# Tuning a nanobody against a ClpS core domain protein

The target is an adaptor protein ClpS core domain-containing protein.

Target sequence: MSTEEKLQPGQDAVVLKEQSLVLFNDHENSFDFVIDVLCAVCNHNEEQAEQCAWITHYKGKCQIMSGSYEQLREKADLILDVGLTVEIQ

Starting nanobody, numbered sequentially and not by an antibody scheme: QVQLVESGGGLVQPGGSLRLSCAASGFSVRIYDVGWFRQDPGKEREFVAALRPRRGGTAYADSVKGRFTISRDNAKNTLYLQMNNPKPEDTAVYYCARFPPRRKSLSPEDVDYWGQGTQVTVSS

All structures and outcomes described here are computed predictions, and none was measured in an experiment.

## 1. R30→H

The first variant carries R30→H in the nanobody's CDR1, and it scores below the starting sequence. The arginine lies against target D36 and C39 and forms salt bridges with target D36 and E46. With histidine, the nanobody cannot be placed reliably on the target, so there are no new contacts to compare. Histidine is shorter and mostly uncharged at neutral pH, which probably makes it a poor partner for these carboxylates. The starting design remains the parent sequence.

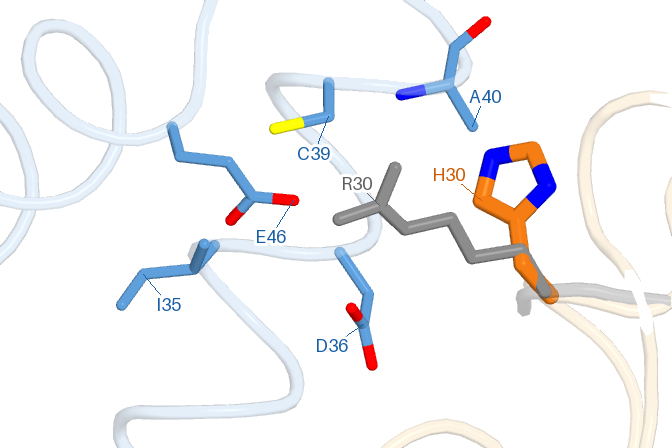
R30→H overlaid on the parent's pose near target D36, C39 and E46, with the old side chain gray, the new one orange and target residues blue. Dashes in these pictures mark polar contacts in a single prediction; some don't hold up in repeat predictions, and the text doesn't count them.

## 2. R54→F

In CDR2, R54→F brings a predicted loss. Binder R54 makes a salt bridge with target E28, hydrogen-bonds to target N29 and rests against target F33. Phenylalanine could in principle pair with that aromatic ring, but its side chain has neither a charge nor a hydrogen-bond donor. The variant yields no dependable model of the complex, suggesting that the polar interactions help anchor the loop. R54 stays.

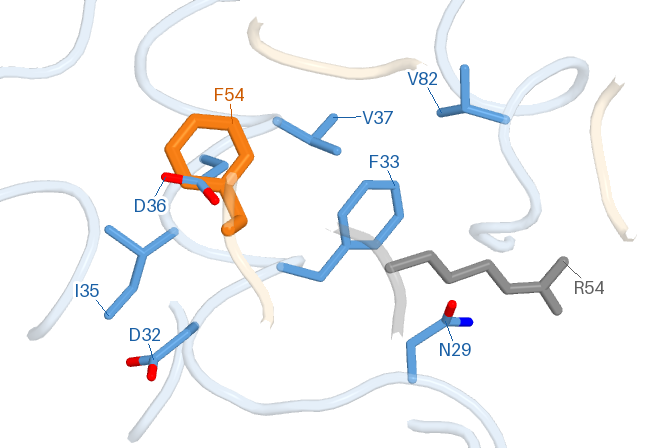
R54→F superimposed on the parent's pose, with target residues including N29, F33 and V82.

## 3. P53→M

The neighbouring CDR2 mutation P53→M scores about level with the parent sequence. Proline and methionine both sit against target F33, and the variant adds a contact between binder P101 and target V82. A longer, flexible nonpolar side chain seems to be tolerated here without offering an advantage, and an extra contact need not mean a better design. The mutation is not carried forward.

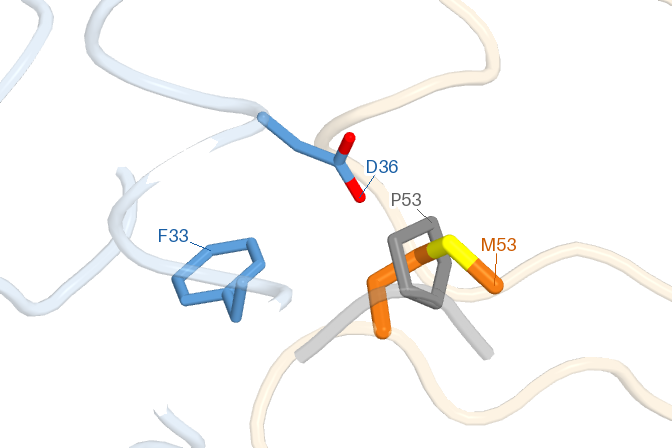
P53→M beside target F33 and D36.

## 4. P53→V

At the same position, P53→V gives a predicted gain. Valine keeps the contact with target F33, while the backbone of binder R54 acquires a hydrogen bond to target S30. One plausible reading is that removing the proline ring lets CDR2 adjust, and that a compact, branched side chain supports the adjustment better than methionine does. This variant becomes the parent sequence.

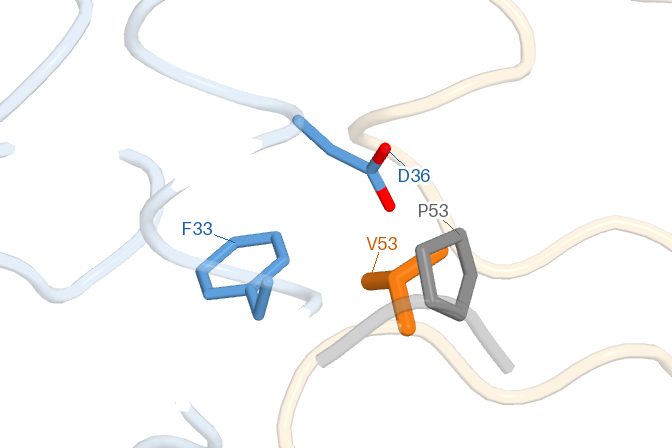
P53→V with target F33 and D36 nearby.

## 5. R52→K

The variant with R52→K, also in CDR2, scores above the parent sequence. Neither arginine nor lysine makes a lasting contact with the target, and both are positively charged. Elsewhere, binder R55 stops resting against target E28. These contacts do not explain the gain, although an indirect effect on the loop's shape is possible. K52 joins V53 in the parent sequence.

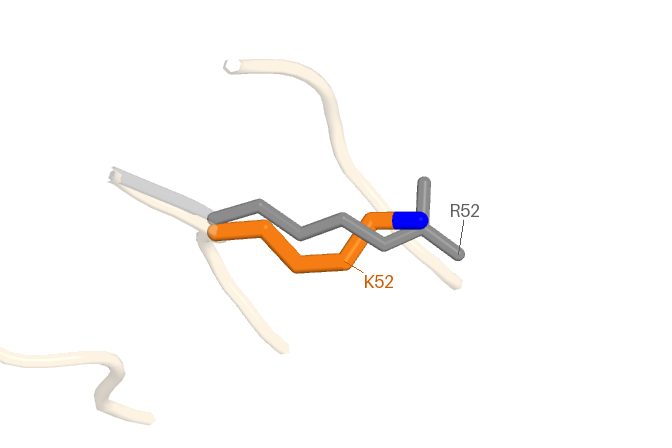
R52→K, with no target residue close enough to be shown.

## 6. Y32→H

A large predicted loss follows from Y32→H in CDR1. In the current parent, the tyrosine only grazes target L78 and V82, and histidine retains just a faint contact with V82. Both target side chains are nonpolar, so a smaller, more polar ring may suit them less well. Such light contacts hardly account for the size of the loss, however. The parent sequence keeps Y32.

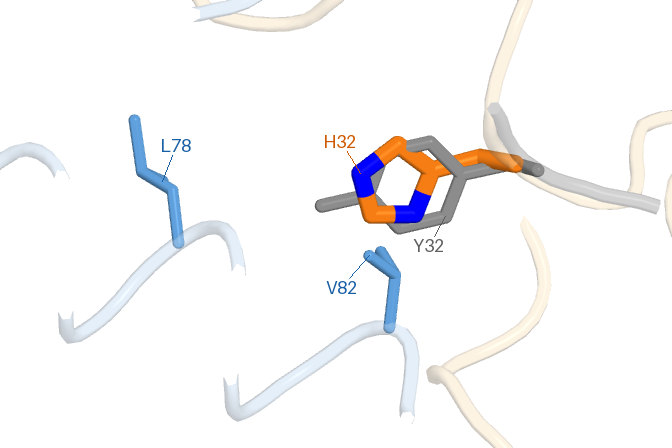
Y32→H next to target L78 and V82.

## 7. S28→W

With S28→W in CDR1, the variant scores above the parent sequence. The serine scarcely reaches target A40, whereas tryptophan lies across target A40, V41 and L78. These helical residues form a nonpolar patch, and covering it with a broad indole ring is the likely source of the gain.

Nearby contacts shift too. Binder R30 now meets target A40 while binder I31 leaves it, and binder Y32 settles against target V82. W28 is carried forward with K52 and V53.

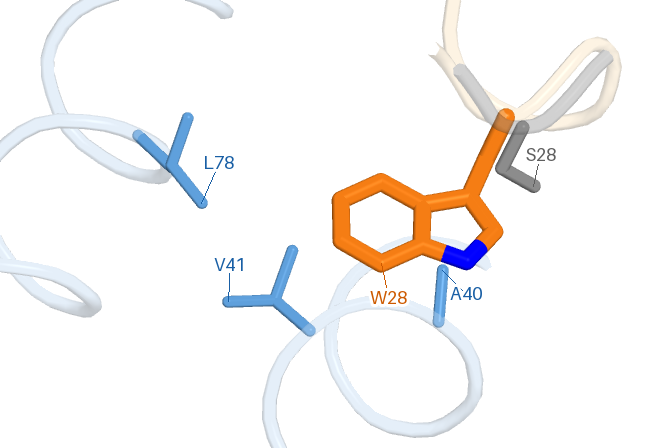
S28→W alongside target A40, V41 and L78.

## 8. R102→Q

The CDR3 mutation R102→Q scores far below the parent sequence. Arginine and glutamine each make only a glancing contact with target G83, so the direct contacts leave the result unexplained. The target is acidic overall, and removing a positive charge might weaken longer-range attraction, but that is conjecture. R102 is retained.

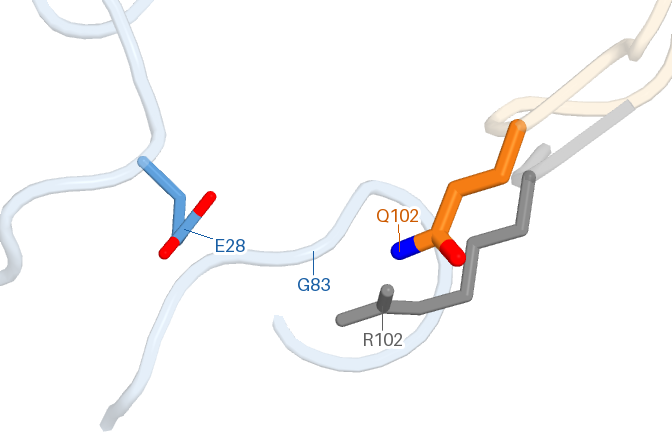
R102→Q in the vicinity of target E28 and G83.

## 9. K52→L

Back in CDR2, K52→L leaves the prediction essentially unchanged. Like lysine, leucine has no persistent contact with the target. Since a neutral side chain does about as well, positive charge appears unnecessary at this position, and the earlier gain may owe more to removing arginine than to adding lysine. The parent sequence continues with K52.

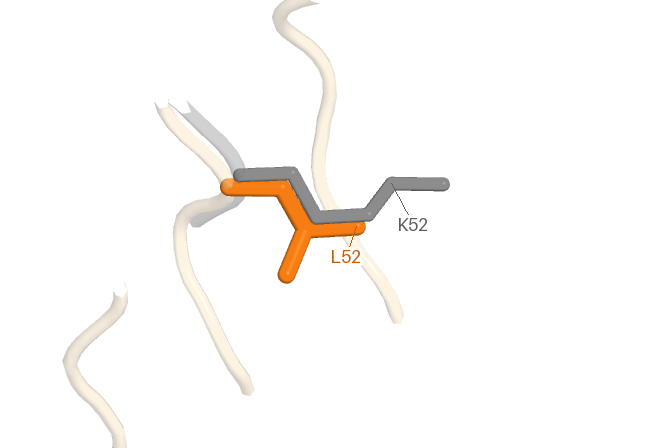
K52→L, with no target residue within drawing range.

## 10. R55→S

R55→S, further along CDR2, produces a predicted loss. The arginine hydrogen-bonds to the backbone of target H27 and E28, both in a loop. Serine gives up those bonds and merely brushes target S30. Although its hydroxyl can donate a hydrogen bond, it is probably too short to reach the same backbone groups. The mutation is dropped.

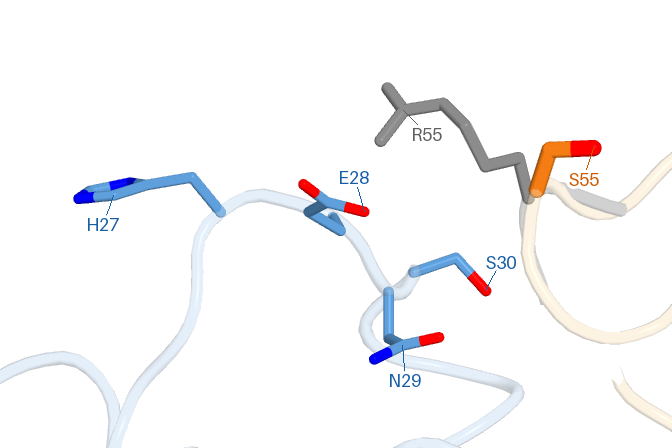
R55→S by target H27, E28, N29 and S30.

## 11. P101→N

The variant carrying P101→N in CDR3 scores below the parent sequence. Proline sits against target D81 and V82. Asparagine preserves these contacts and adds a hydrogen bond to the D81 backbone. Binder Y32 also gains a hydrogen bond to target D81, while binder R30 loses touch with target C39.

New hydrogen bonds do not guarantee a gain, because polar groups must shed water to form them. That cost, or the loss of proline's rigidity, may outweigh the benefit here. P101 stays.

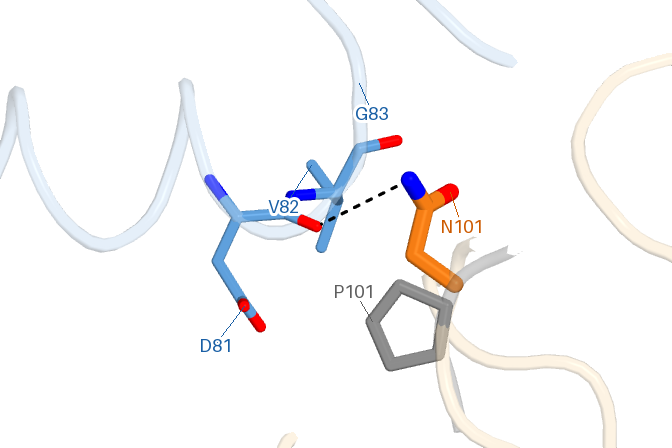
P101→N with target D81, V82 and G83.

## 12. R54→Y

R54→Y in CDR2 causes a large predicted loss. In this parent, binder R54 still engages target E28, N29 and F33. It also hydrogen-bonds through its own backbone to target S30 and donates a hydrogen bond to the backbone of target G83. The tyrosine variant has no trustworthy placement on the target. Together with the phenylalanine result, this suggests that an aromatic ring, even with a hydroxyl, cannot replace arginine's charge and flexible reach. The parent sequence is unchanged.

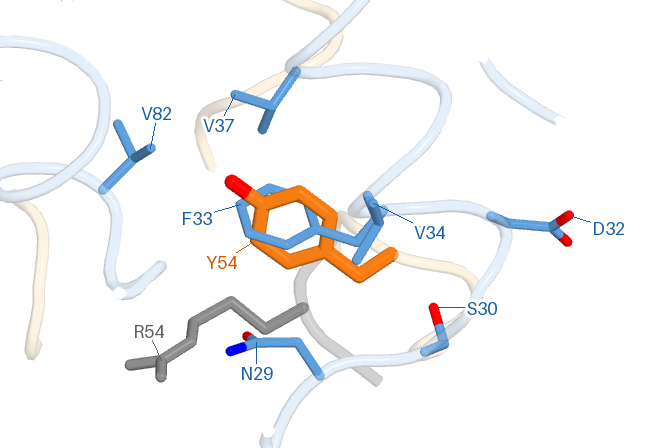
R54→Y laid over the parent's pose, among target residues including N29, S30, F33 and V82.

## 13. R30→N

With R30→N in CDR1, the design scores far below the parent sequence. The arginine runs along target D36, C39 and A40 and pairs its charge with target D36 and E46. How the asparagine variant would sit on the target is left uncertain. A short, neutral amide cannot form salt bridges, so polarity alone is probably insufficient at this acidic site. R30 is kept.

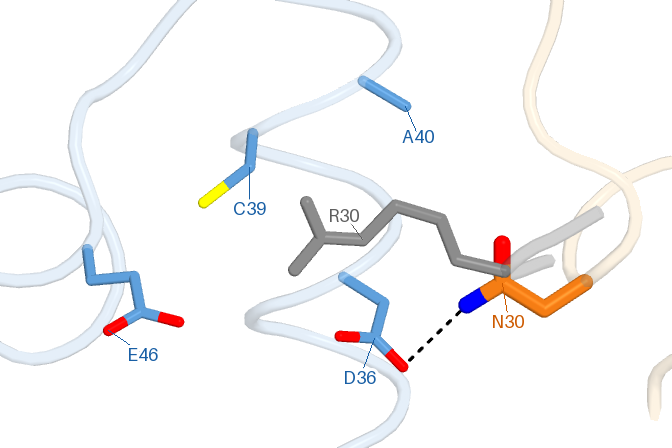
R30→N near target D36, C39, A40 and E46.

## 14. Y32→L

The CDR1 mutation Y32→L registers a predicted loss. Tyrosine now rests against target V82, but leucine only skims it, and binder P101 loses its own contact with that valine. Being nonpolar is apparently not enough. As histidine also fell short, the larger tyrosine ring may both reach the target and help position CDR3. The parent sequence retains Y32.

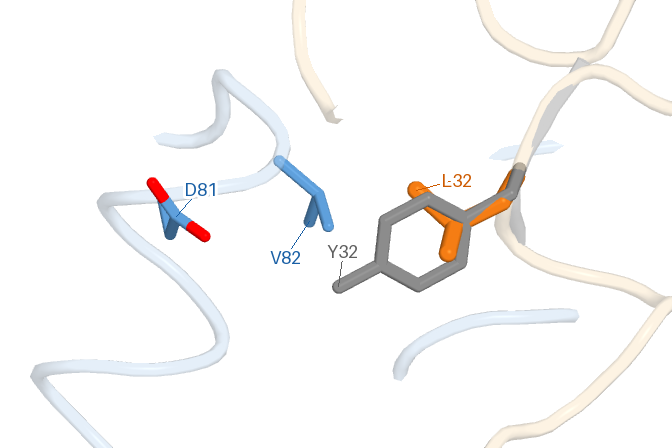
Y32→L beside target D81 and V82.

## 15. W28→V

W28→V in CDR1 puts the variant far below the parent sequence. Where tryptophan spans target A40, V41 and L78, valine makes only marginal contact with A40. Binder R30 also slips away from target C39. Valine is hydrophobic but much smaller, which suggests that this patch calls for reach and surface area as well as nonpolar chemistry. W28 remains.

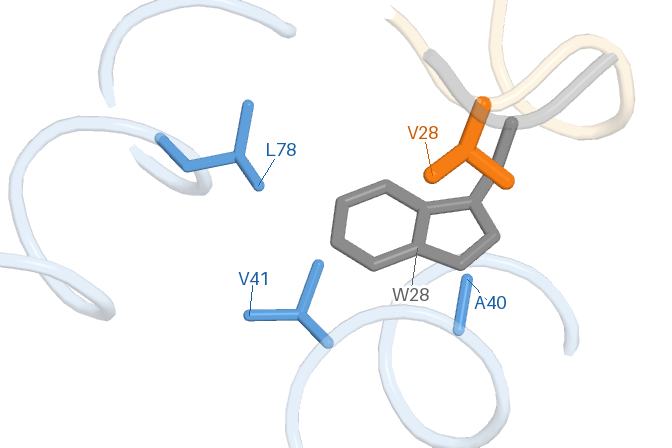
W28→V next to target A40, V41 and L78.

## 16. W28→D

At the same position, W28→D results in a large predicted loss. Aspartate contacts target A40 but leaves target V41 and L78. Binder I31 regains contact with target A40, yet binder R30 loses its salt bridges to target D36 and E46 and its contact with target C39. Besides uncovering the nonpolar patch, the mutation places a negative charge near an acidic surface, which may disturb the arginine's pairing. It is not adopted.

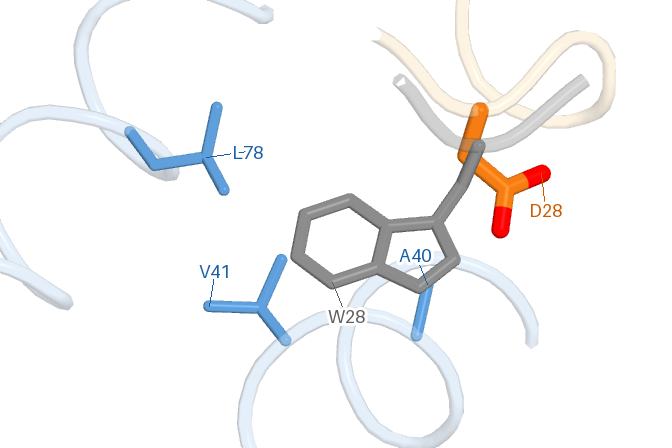
W28→D shown with target A40, V41 and L78.

## 17. V53→A

The V53→A variant, altered in CDR2, scores below the parent sequence. Both side chains contact target F33, so the partner is the same. Alanine presumably offers the ring less nonpolar surface. With methionine no better than proline, the comparisons point to a preference for valine's intermediate size and branched shape. V53 is retained.

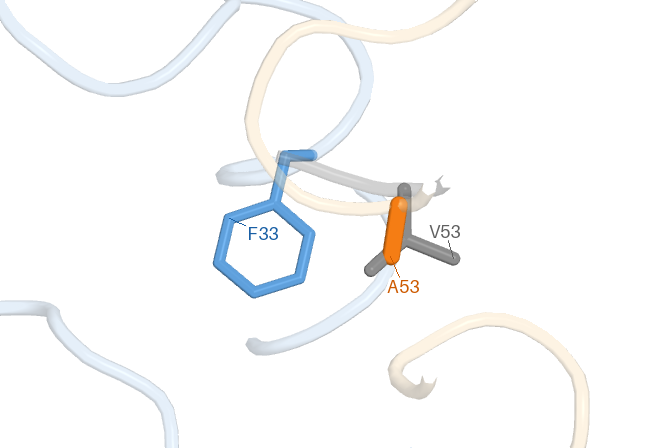
V53→A beside target F33.

## 18. R30→Q

For R30→Q in CDR1, the predicted loss is large. The parent's arginine forms salt bridges with target D36 and E46 and also touches target C39 and A40, whereas no reliable arrangement emerges for the glutamine variant. Glutamine is longer than asparagine but equally uncharged. Histidine, asparagine and glutamine all lose ground, consistent with a need for a long, positive side chain, though they do not separate length from charge. R30 stays.

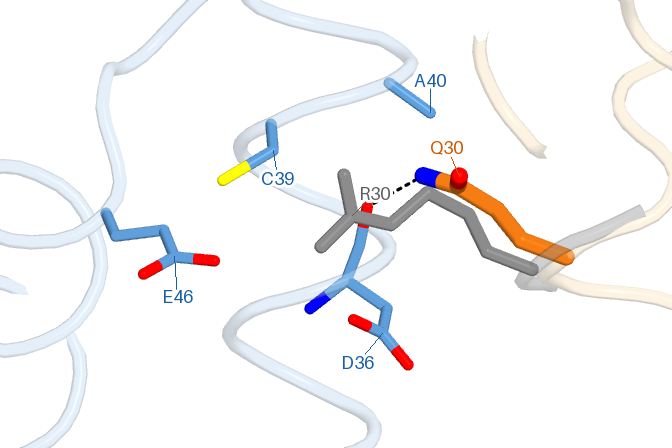
R30→Q with target D36, C39, A40 and E46.

## The resulting design and what the target favors

The best design combines S28→W, R52→K and P53→V. It scores far above the starting nanobody, and its interface is predicted with moderate confidence.

Final sequence: QVQLVESGGGLVQPGGSLRLSCAASGFWVRIYDVGWFRQDPGKEREFVAALKVRRGGTAYADSVKGRFTISRDNAKNTLYLQMNNPKPEDTAVYYCARFPPRRKSLSPEDVDYWGQGTQVTVSS

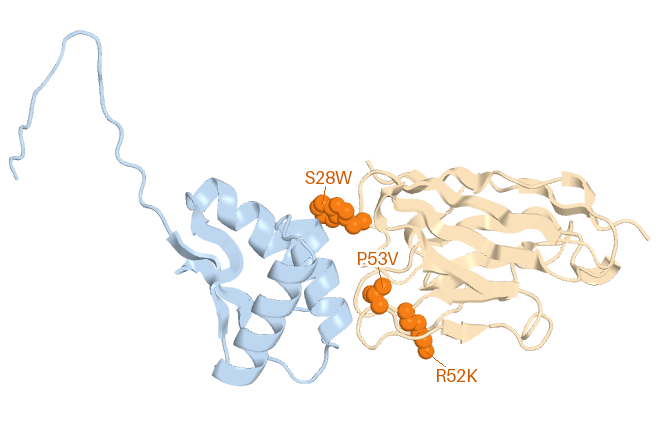
The whole final complex, with the target pale blue, the nanobody pale orange and the side chains that differ from the start as orange spheres.

The predictions favor arginines facing the target's acidic and polar groups. Binder R30 pairs with target D36 and E46, binder R54 engages target E28 and its surroundings, and binder R55 reaches the backbone of target H27 and E28. The nanobody's framework residue R72 also pairs with target D36, although no variant tests it.

On the nonpolar surfaces, the predictions favor side chains sized to each patch. These are a broad tryptophan at binder position 28 over target A40, V41 and L78, a compact valine at 53 against target F33, and tyrosine at 32 with proline at 101 around target V82. Binder I31, also untested, contacts target F33, D36 and V37. For reasons the contacts do not reveal, arginine is preferred to glutamine at binder position 102, and lysine to arginine at 52, where leucine does about as well as lysine.

The predictions argue against replacing the interface arginines with neutral polar or aromatic residues, making binder position 28 small or acidic, and shrinking the side chains at 32 or 53. They also disfavor trading binder P101 for asparagine, even though that adds hydrogen bonds.